The target is a carrier domain-containing protein from Actinomycetes.

Target sequence: MNAHDIVDIFRRILETNDIDVDSDFFQLGGDSLTATRILSAVARRTGTELTFDDFMAAPTPGSLSEKLAVVAV

Starting antibody Fv, numbered sequentially along each chain: VH: QVQLQQSGTELMRPGASVKISCKAFGYTSTYYYMNWMKQRPGQGLDWIGYISFRSGKVTNNRKFKGKATLTVDRSSSTAYMELSSLTSEDSAVYYCARQEGPFTPLDYWGQGTLVTVSA VL: DIVLTQSPTYLAVSLGQRATISCRASESVDRFGYHLLHWYQQKPGQPPKLLIYRASNLASGIPARFSGSGSRTDFTLTINPVETDDVATYYCQQSKSSPLTFGSGTKLEIK

Every structure here is computed, and every verdict on binding comes from those predicted interfaces, not from measurement.

## Trial 1

We begin in CDR-H3 with heavy-chain p.Gly101Ser and p.Phe103Leu. Gly101 grazes target Met56 and Pro59, while Phe103 rests on target Phe26 and Met56. Grafting both onto the starting design improves its predicted grip, giving us a new baseline.

Leu103 keeps both hydrophobic partners. Ser101 packs against target Ala57 and Pro59 and hydrogen-bonds to the Met56 backbone, a plausible anchor, though we cannot separate the two substitutions.

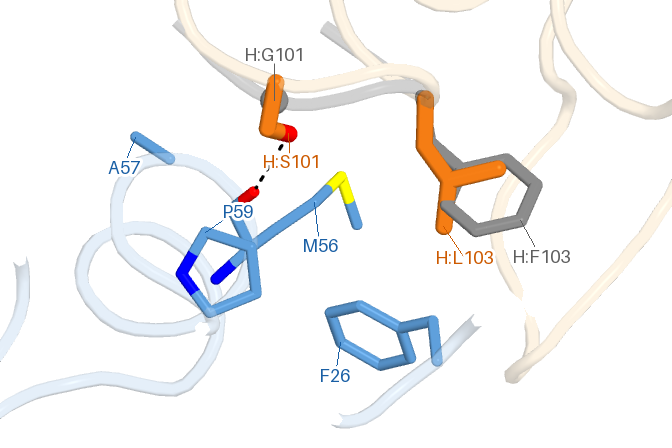
Heavy-chain p.Gly101Ser and p.Phe103Leu near target Phe26, Met56, Ala57 and Pro59, with old side chains gray, new ones orange and target residues blue. Only one of the repeated predictions is pictured each time, with dashes for its possible hydrogen bonds; the text goes by what most predictions agree on, which may be fewer bonds.

## Trial 2

Next come heavy-chain p.Arg54His and light-chain p.Leu36Tyr. Arg54 forms a salt bridge with target Asp22, and Leu36 brushes target Met56. The way I see it, the pair is a large predicted loss.

No reliable pose emerges, so I can only suspect that histidine, shorter and mostly neutral, cannot replace that bridge.

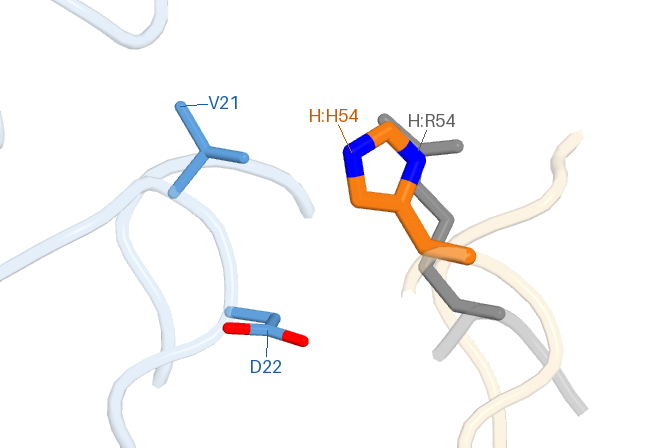
Heavy-chain p.Arg54His beside target Val21 and Asp22.

## Trial 3

Now take heavy-chain p.Ser55Thr and light-chain p.Phe32Tyr. Ser55 touches target Asp22, and Phe32 meets target Phe26, Asp31 and Phe52. Binding-wise, the variant is improved in the model and becomes the baseline.

Thr55 stays on Asp22, and Tyr32 keeps both aromatic partners but leaves Asp31. Heavy-chain Tyr50 loses a hydrogen bond to target Gln27. These contacts don't explain the gain.

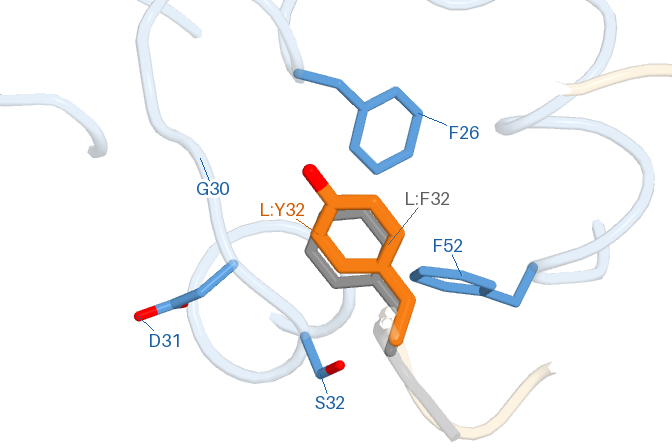
Light-chain p.Phe32Tyr among target Phe26, Asp31 and Phe52.

## Trial 4

Here we have light-chain p.Leu36Phe and p.Ser95Asn. Leu36 hardly reaches target Met56, and Ser95 has no stable partner. For this variant, predicted binding improves, and we carry both forward.

Phe36 now packs on Met56, while Asn95 remains unengaged. Light-chain Arg54 also reaches Met56 and Tyr32 regains target Asp31, although Tyr34 loses its hydrogen bond to target Asp53. Better burial of the greasy methionine is my likeliest explanation.

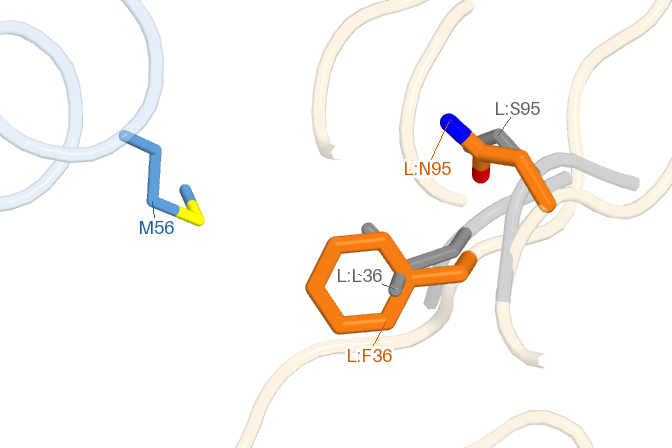
Light-chain p.Leu36Phe and p.Ser95Asn, shown with target Met56.

## Trial 5

Consider heavy-chain p.Pro102Lys and p.Thr104Ile. Pro102 skims target Asp24 and Gln27, and Thr104 sits on target Ala57. Modelled binding deteriorates sharply after these substitutions.

Lys102 only grazes Gln27, while Ile104 adds target Met56. Perhaps the loop needs proline's rigidity, or has little room at 104.

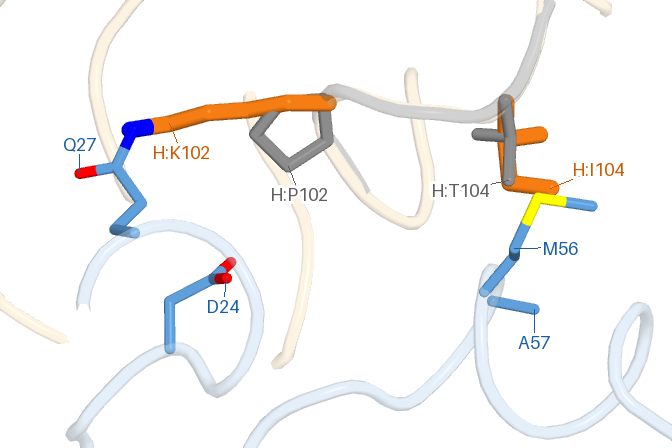
Heavy-chain p.Thr104Ile and p.Pro102Lys near target Asp24, Gln27, Met56 and Ala57.

## Trial 6

We turn to heavy-chain p.Tyr31His and light-chain p.Phe36Tyr. Tyr31 lies along a target helix at Gly62, Ser63 and Glu66, and Phe36 covers target Met56. Predicted engagement is reduced relative to the baseline.

Both keep their partners, and His31 hydrogen-bonds to Glu66 as heavy-chain Ser29 loses its own bond there. A smaller ring at 31, or a hydroxyl beside methionine, may be the cost.

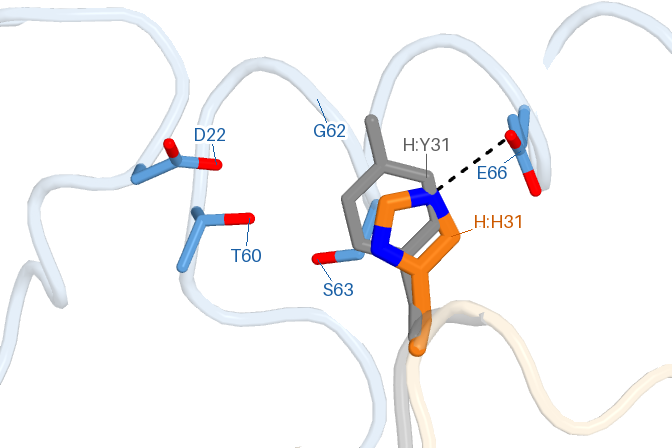
Heavy-chain p.Tyr31His against target Gly62, Ser63 and Glu66.

## Trial 7

Now for light-chain p.Tyr34Phe and p.Phe36Pro. Tyr34 contacts target Phe52 and Met56, and Phe36 shares Met56. Grafting these onto the baseline loosens its predicted grip.

Phe34 adds target Phe26 and hydrogen bonds appear elsewhere, but Pro36 makes no lasting contact and heavy-chain Leu103 leaves Met56. Disturbed packing around that methionine probably outweighs the additions.

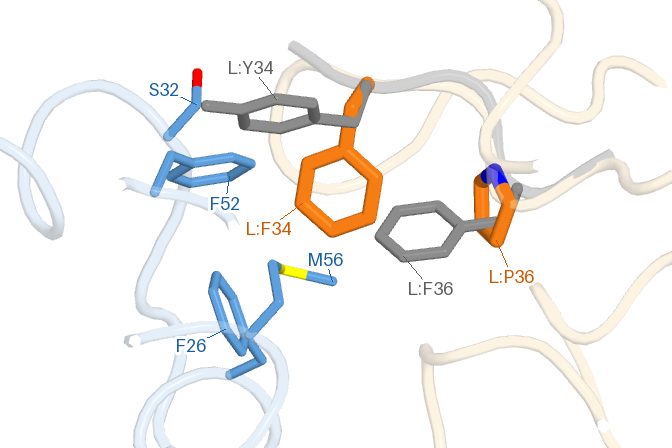
Light-chain p.Tyr34Phe and p.Phe36Pro near target Phe26, Phe52 and Met56, with the old binder laid onto the new pose.

## Trial 8

The next pair is heavy-chain p.Tyr31Gln and light-chain p.Tyr32Ile. Tyr31 covers target Gly62, Ser63 and Glu66, while Tyr32 meets target Phe26, Asp31 and Phe52. As I read the prediction, this is a major loss.

Gln31 merely brushes target Glu66 and Val70. Ile32 keeps Phe26 and gains target Met56 and a backbone hydrogen bond to target Ser32, but drops Asp31 and Phe52. Even a new salt bridge, heavy-chain Glu100 to target Lys67, apparently cannot replace two rings.

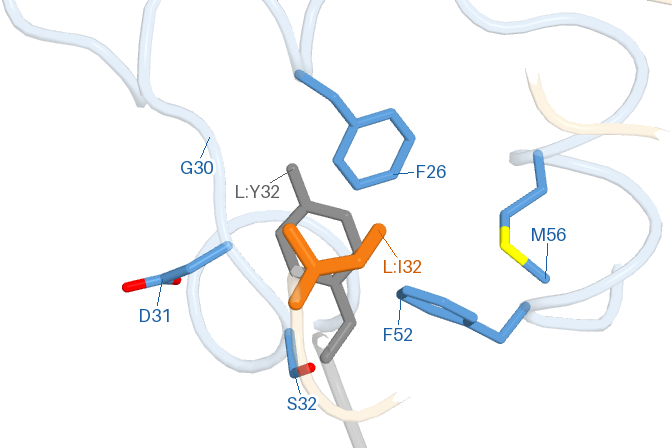
Light-chain p.Tyr32Ile among target Phe26, Ser32, Phe52 and Met56.

## Trial 9

In CDR-H1 we try heavy-chain p.Ser29Asn and p.Tyr31Gln. Ser29 hydrogen-bonds to target Glu66, and Tyr31 packs from target Gly62 to Glu66. Binding-wise, the modelled variant is badly impaired.

Both new amides bond to Glu66, but contact with Gly62 goes. Glycine leaves a flat patch on a helix, which a ring probably covers better.

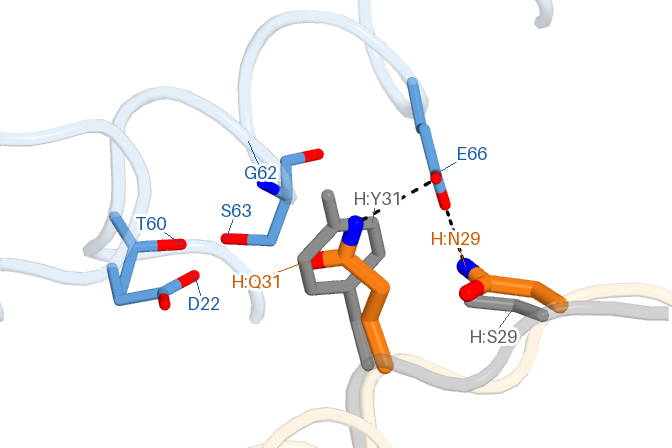
Heavy-chain p.Tyr31Gln and p.Ser29Asn beside target Gly62, Ser63 and Glu66.

## Trial 10

Back in CDR-H3 are heavy-chain p.Ser101Asn and p.Pro102Phe. Ser101 bonds to the backbone of target Met56, and Pro102 lightly touches target Asp24 and Gln27. For this variant, computed binding deteriorates greatly.

The model finds no trustworthy pose. Crowding or a changed loop shape is plausible, but remains a guess.

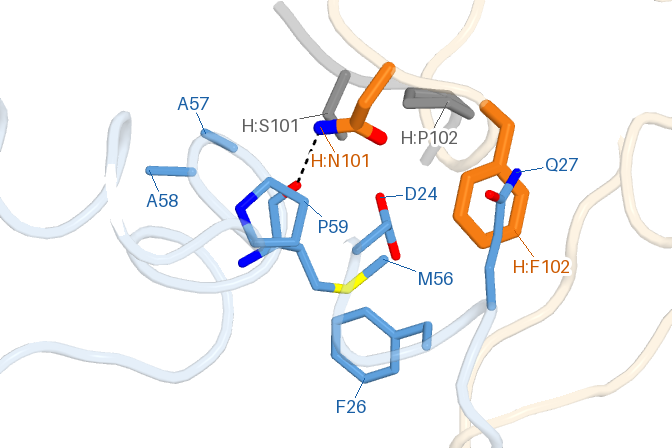
Heavy-chain p.Ser101Asn and p.Pro102Phe near target Asp24, Gln27, Met56 and Pro59.

## Trial 11

Now two threonines change, with heavy-chain p.Thr55His and p.Thr104Tyr. They touch target Asp22 and Ala57, respectively. Predicted binding falls steeply afterward.

Each ring keeps the same partner, so the contacts offer no explanation, though either site may prefer something compact.

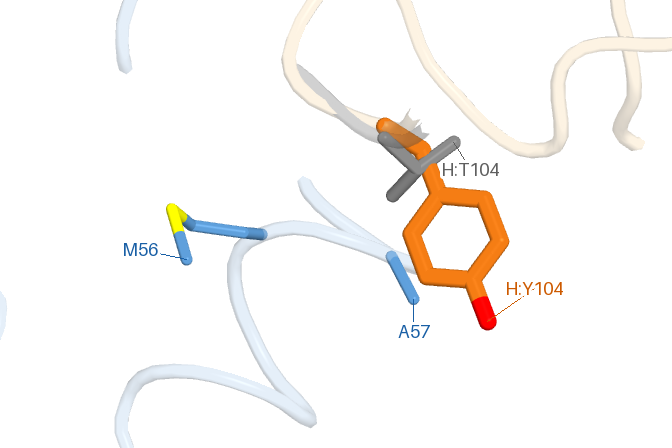
Heavy-chain p.Thr104Tyr beside target Met56 and Ala57.

## Trial 12

Take heavy-chain p.Tyr31Phe and light-chain p.Tyr34Trp. Tyr31 lies on target Gly62, Ser63 and Glu66, and Tyr34 on target Phe52 and Met56. Computed engagement drops far below the baseline.

Phe31 keeps its partners. Trp34 spreads to target Phe26 and Ser32, while light-chain Tyr32 loses Phe52. The bulky indole may displace its neighbour, and the missing hydroxyl at 31 may also matter.

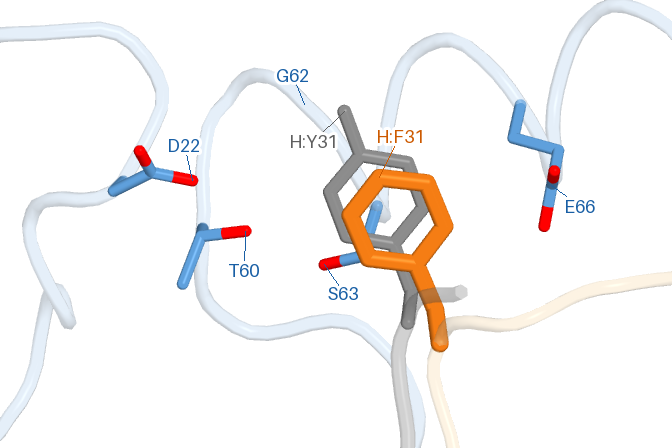
Heavy-chain p.Tyr31Phe against target Gly62, Ser63 and Glu66.

## Trial 13

Here are heavy-chain p.Leu103Ile and p.Thr104Met. Leu103 contacts target Phe26 and Met56, and Thr104 contacts target Ala57. Adding these to the baseline weakens its predicted hold.

Ile103 keeps both partners and Met104 adds Met56, but heavy-chain Ser101 slips off Ala57. Branching near the backbone at 103, or extra length at 104, may shift the loop.

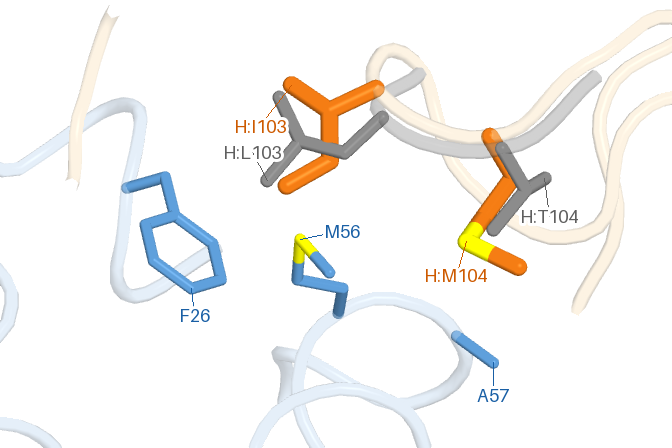
Heavy-chain p.Leu103Ile and p.Thr104Met near target Phe26, Met56 and Ala57.

## Trial 14

Next are heavy-chain p.Leu103Val and light-chain p.Tyr34Phe. Both old residues touch target Met56, with Leu103 also on target Phe26 and Tyr34 on target Phe52. To my eye, this is a large predicted loss.

Val103 retains its partners, but Phe34 trades Met56 for target Ser32. Light-chain Tyr32 loses target Asp31 and Phe52, and heavy-chain Ser101 loses target Ala57. Trimming both side chains seems to unsettle the whole cluster.

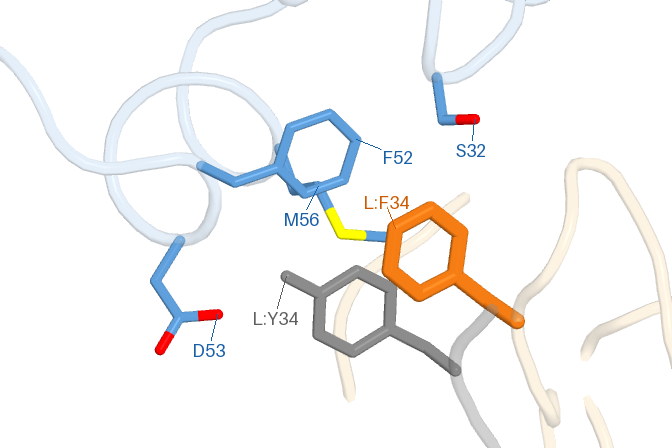
Light-chain p.Tyr34Phe among target Ser32, Phe52, Asp53 and Met56.

## Trial 15

Consider heavy-chain p.Thr104Gln and light-chain p.Tyr32Phe. Thr104 rests on target Ala57, and Tyr32 on target Phe26, Asp31 and Phe52. Binding-wise, the prediction is impaired.

Phe32 keeps all three partners and Gln104 adds target Met56, so the contacts leave this unexplained. Still, every larger residue tried at 104 accompanies a decline.

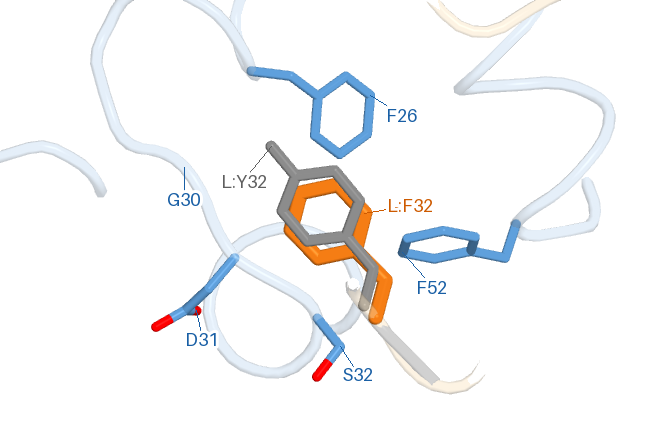
Light-chain p.Tyr32Phe among target Phe26, Asp31 and Phe52.

## Trial 16

We come to heavy-chain p.Tyr31Phe and light-chain p.Arg54Thr. Tyr31 covers target Gly62, Ser63 and Glu66, while Arg54 forms a salt bridge with target Asp53 and touches target Met56. For this variant, binding is expected to deteriorate.

Phe31 holds its contacts, but Thr54 engages nothing steadily. Light-chain Tyr34 regains its hydrogen bond to Asp53, probably too little to replace the charge pair.

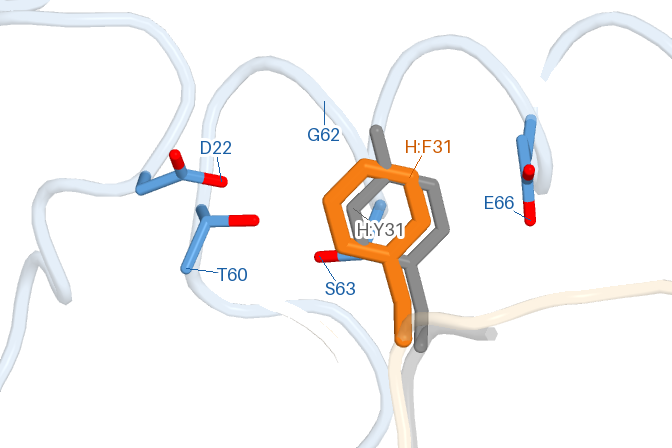
Heavy-chain p.Tyr31Phe beside target Gly62, Ser63 and Glu66.

## What the target wants

The best design is the baseline from trial 4, predicted to bind far better than the start, with a confidently modelled interface. It carries heavy-chain p.Ser55Thr, p.Gly101Ser and p.Phe103Leu, and light-chain p.Phe32Tyr, p.Leu36Phe and p.Ser95Asn.

Final sequence: VH: QVQLQQSGTELMRPGASVKISCKAFGYTSTYYYMNWMKQRPGQGLDWIGYISFRTGKVTNNRKFKGKATLTVDRSSSTAYMELSSLTSEDSAVYYCARQESPLTPLDYWGQGTLVTVSA VL: DIVLTQSPTYLAVSLGQRATISCRASESVDRYGYHFLHWYQQKPGQPPKLLIYRASNLASGIPARFSGSGSRTDFTLTINPVETDDVATYYCQQNKSSPLTFGSGTKLEIK

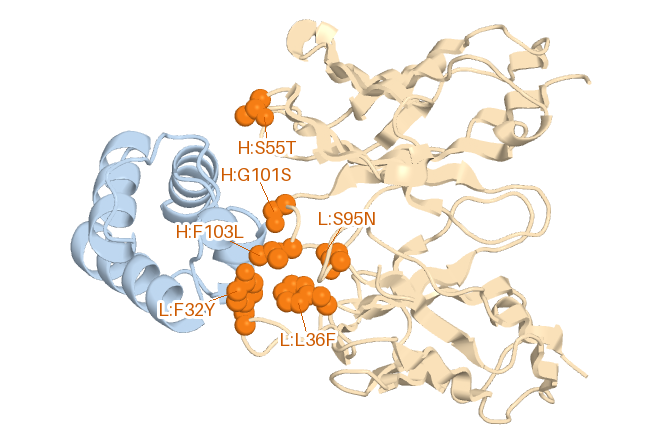
The final complex, with the target pale blue, the binder pale orange and side chains that differ from the start as orange spheres.

Because substitutions always come in pairs, preferences at single positions remain inferences. The predictions favor covering target Phe26, Phe52 and Met56 with heavy-chain Leu103 and the light-chain rings Tyr32, Tyr34 and Phe36. Alongside, they favor a compact heavy-chain loop, with Ser101 bonding to the target backbone, Pro102 retained and Thr104 on target Ala57.

Around that centre, they favor heavy-chain Tyr31 across target Gly62, Ser63 and Glu66, with heavy-chain Ser29 bonding to Glu66. Each acidic anchor suits an arginine: heavy-chain Arg54, beside a small Thr55, for target Asp22, and light-chain Arg54 for target Asp53.

They argue against removing those charges, replacing those tyrosines, putting isoleucine or valine at heavy-chain 103, or enlarging heavy-chain 101, 102 or 104, even when a substitution adds contacts.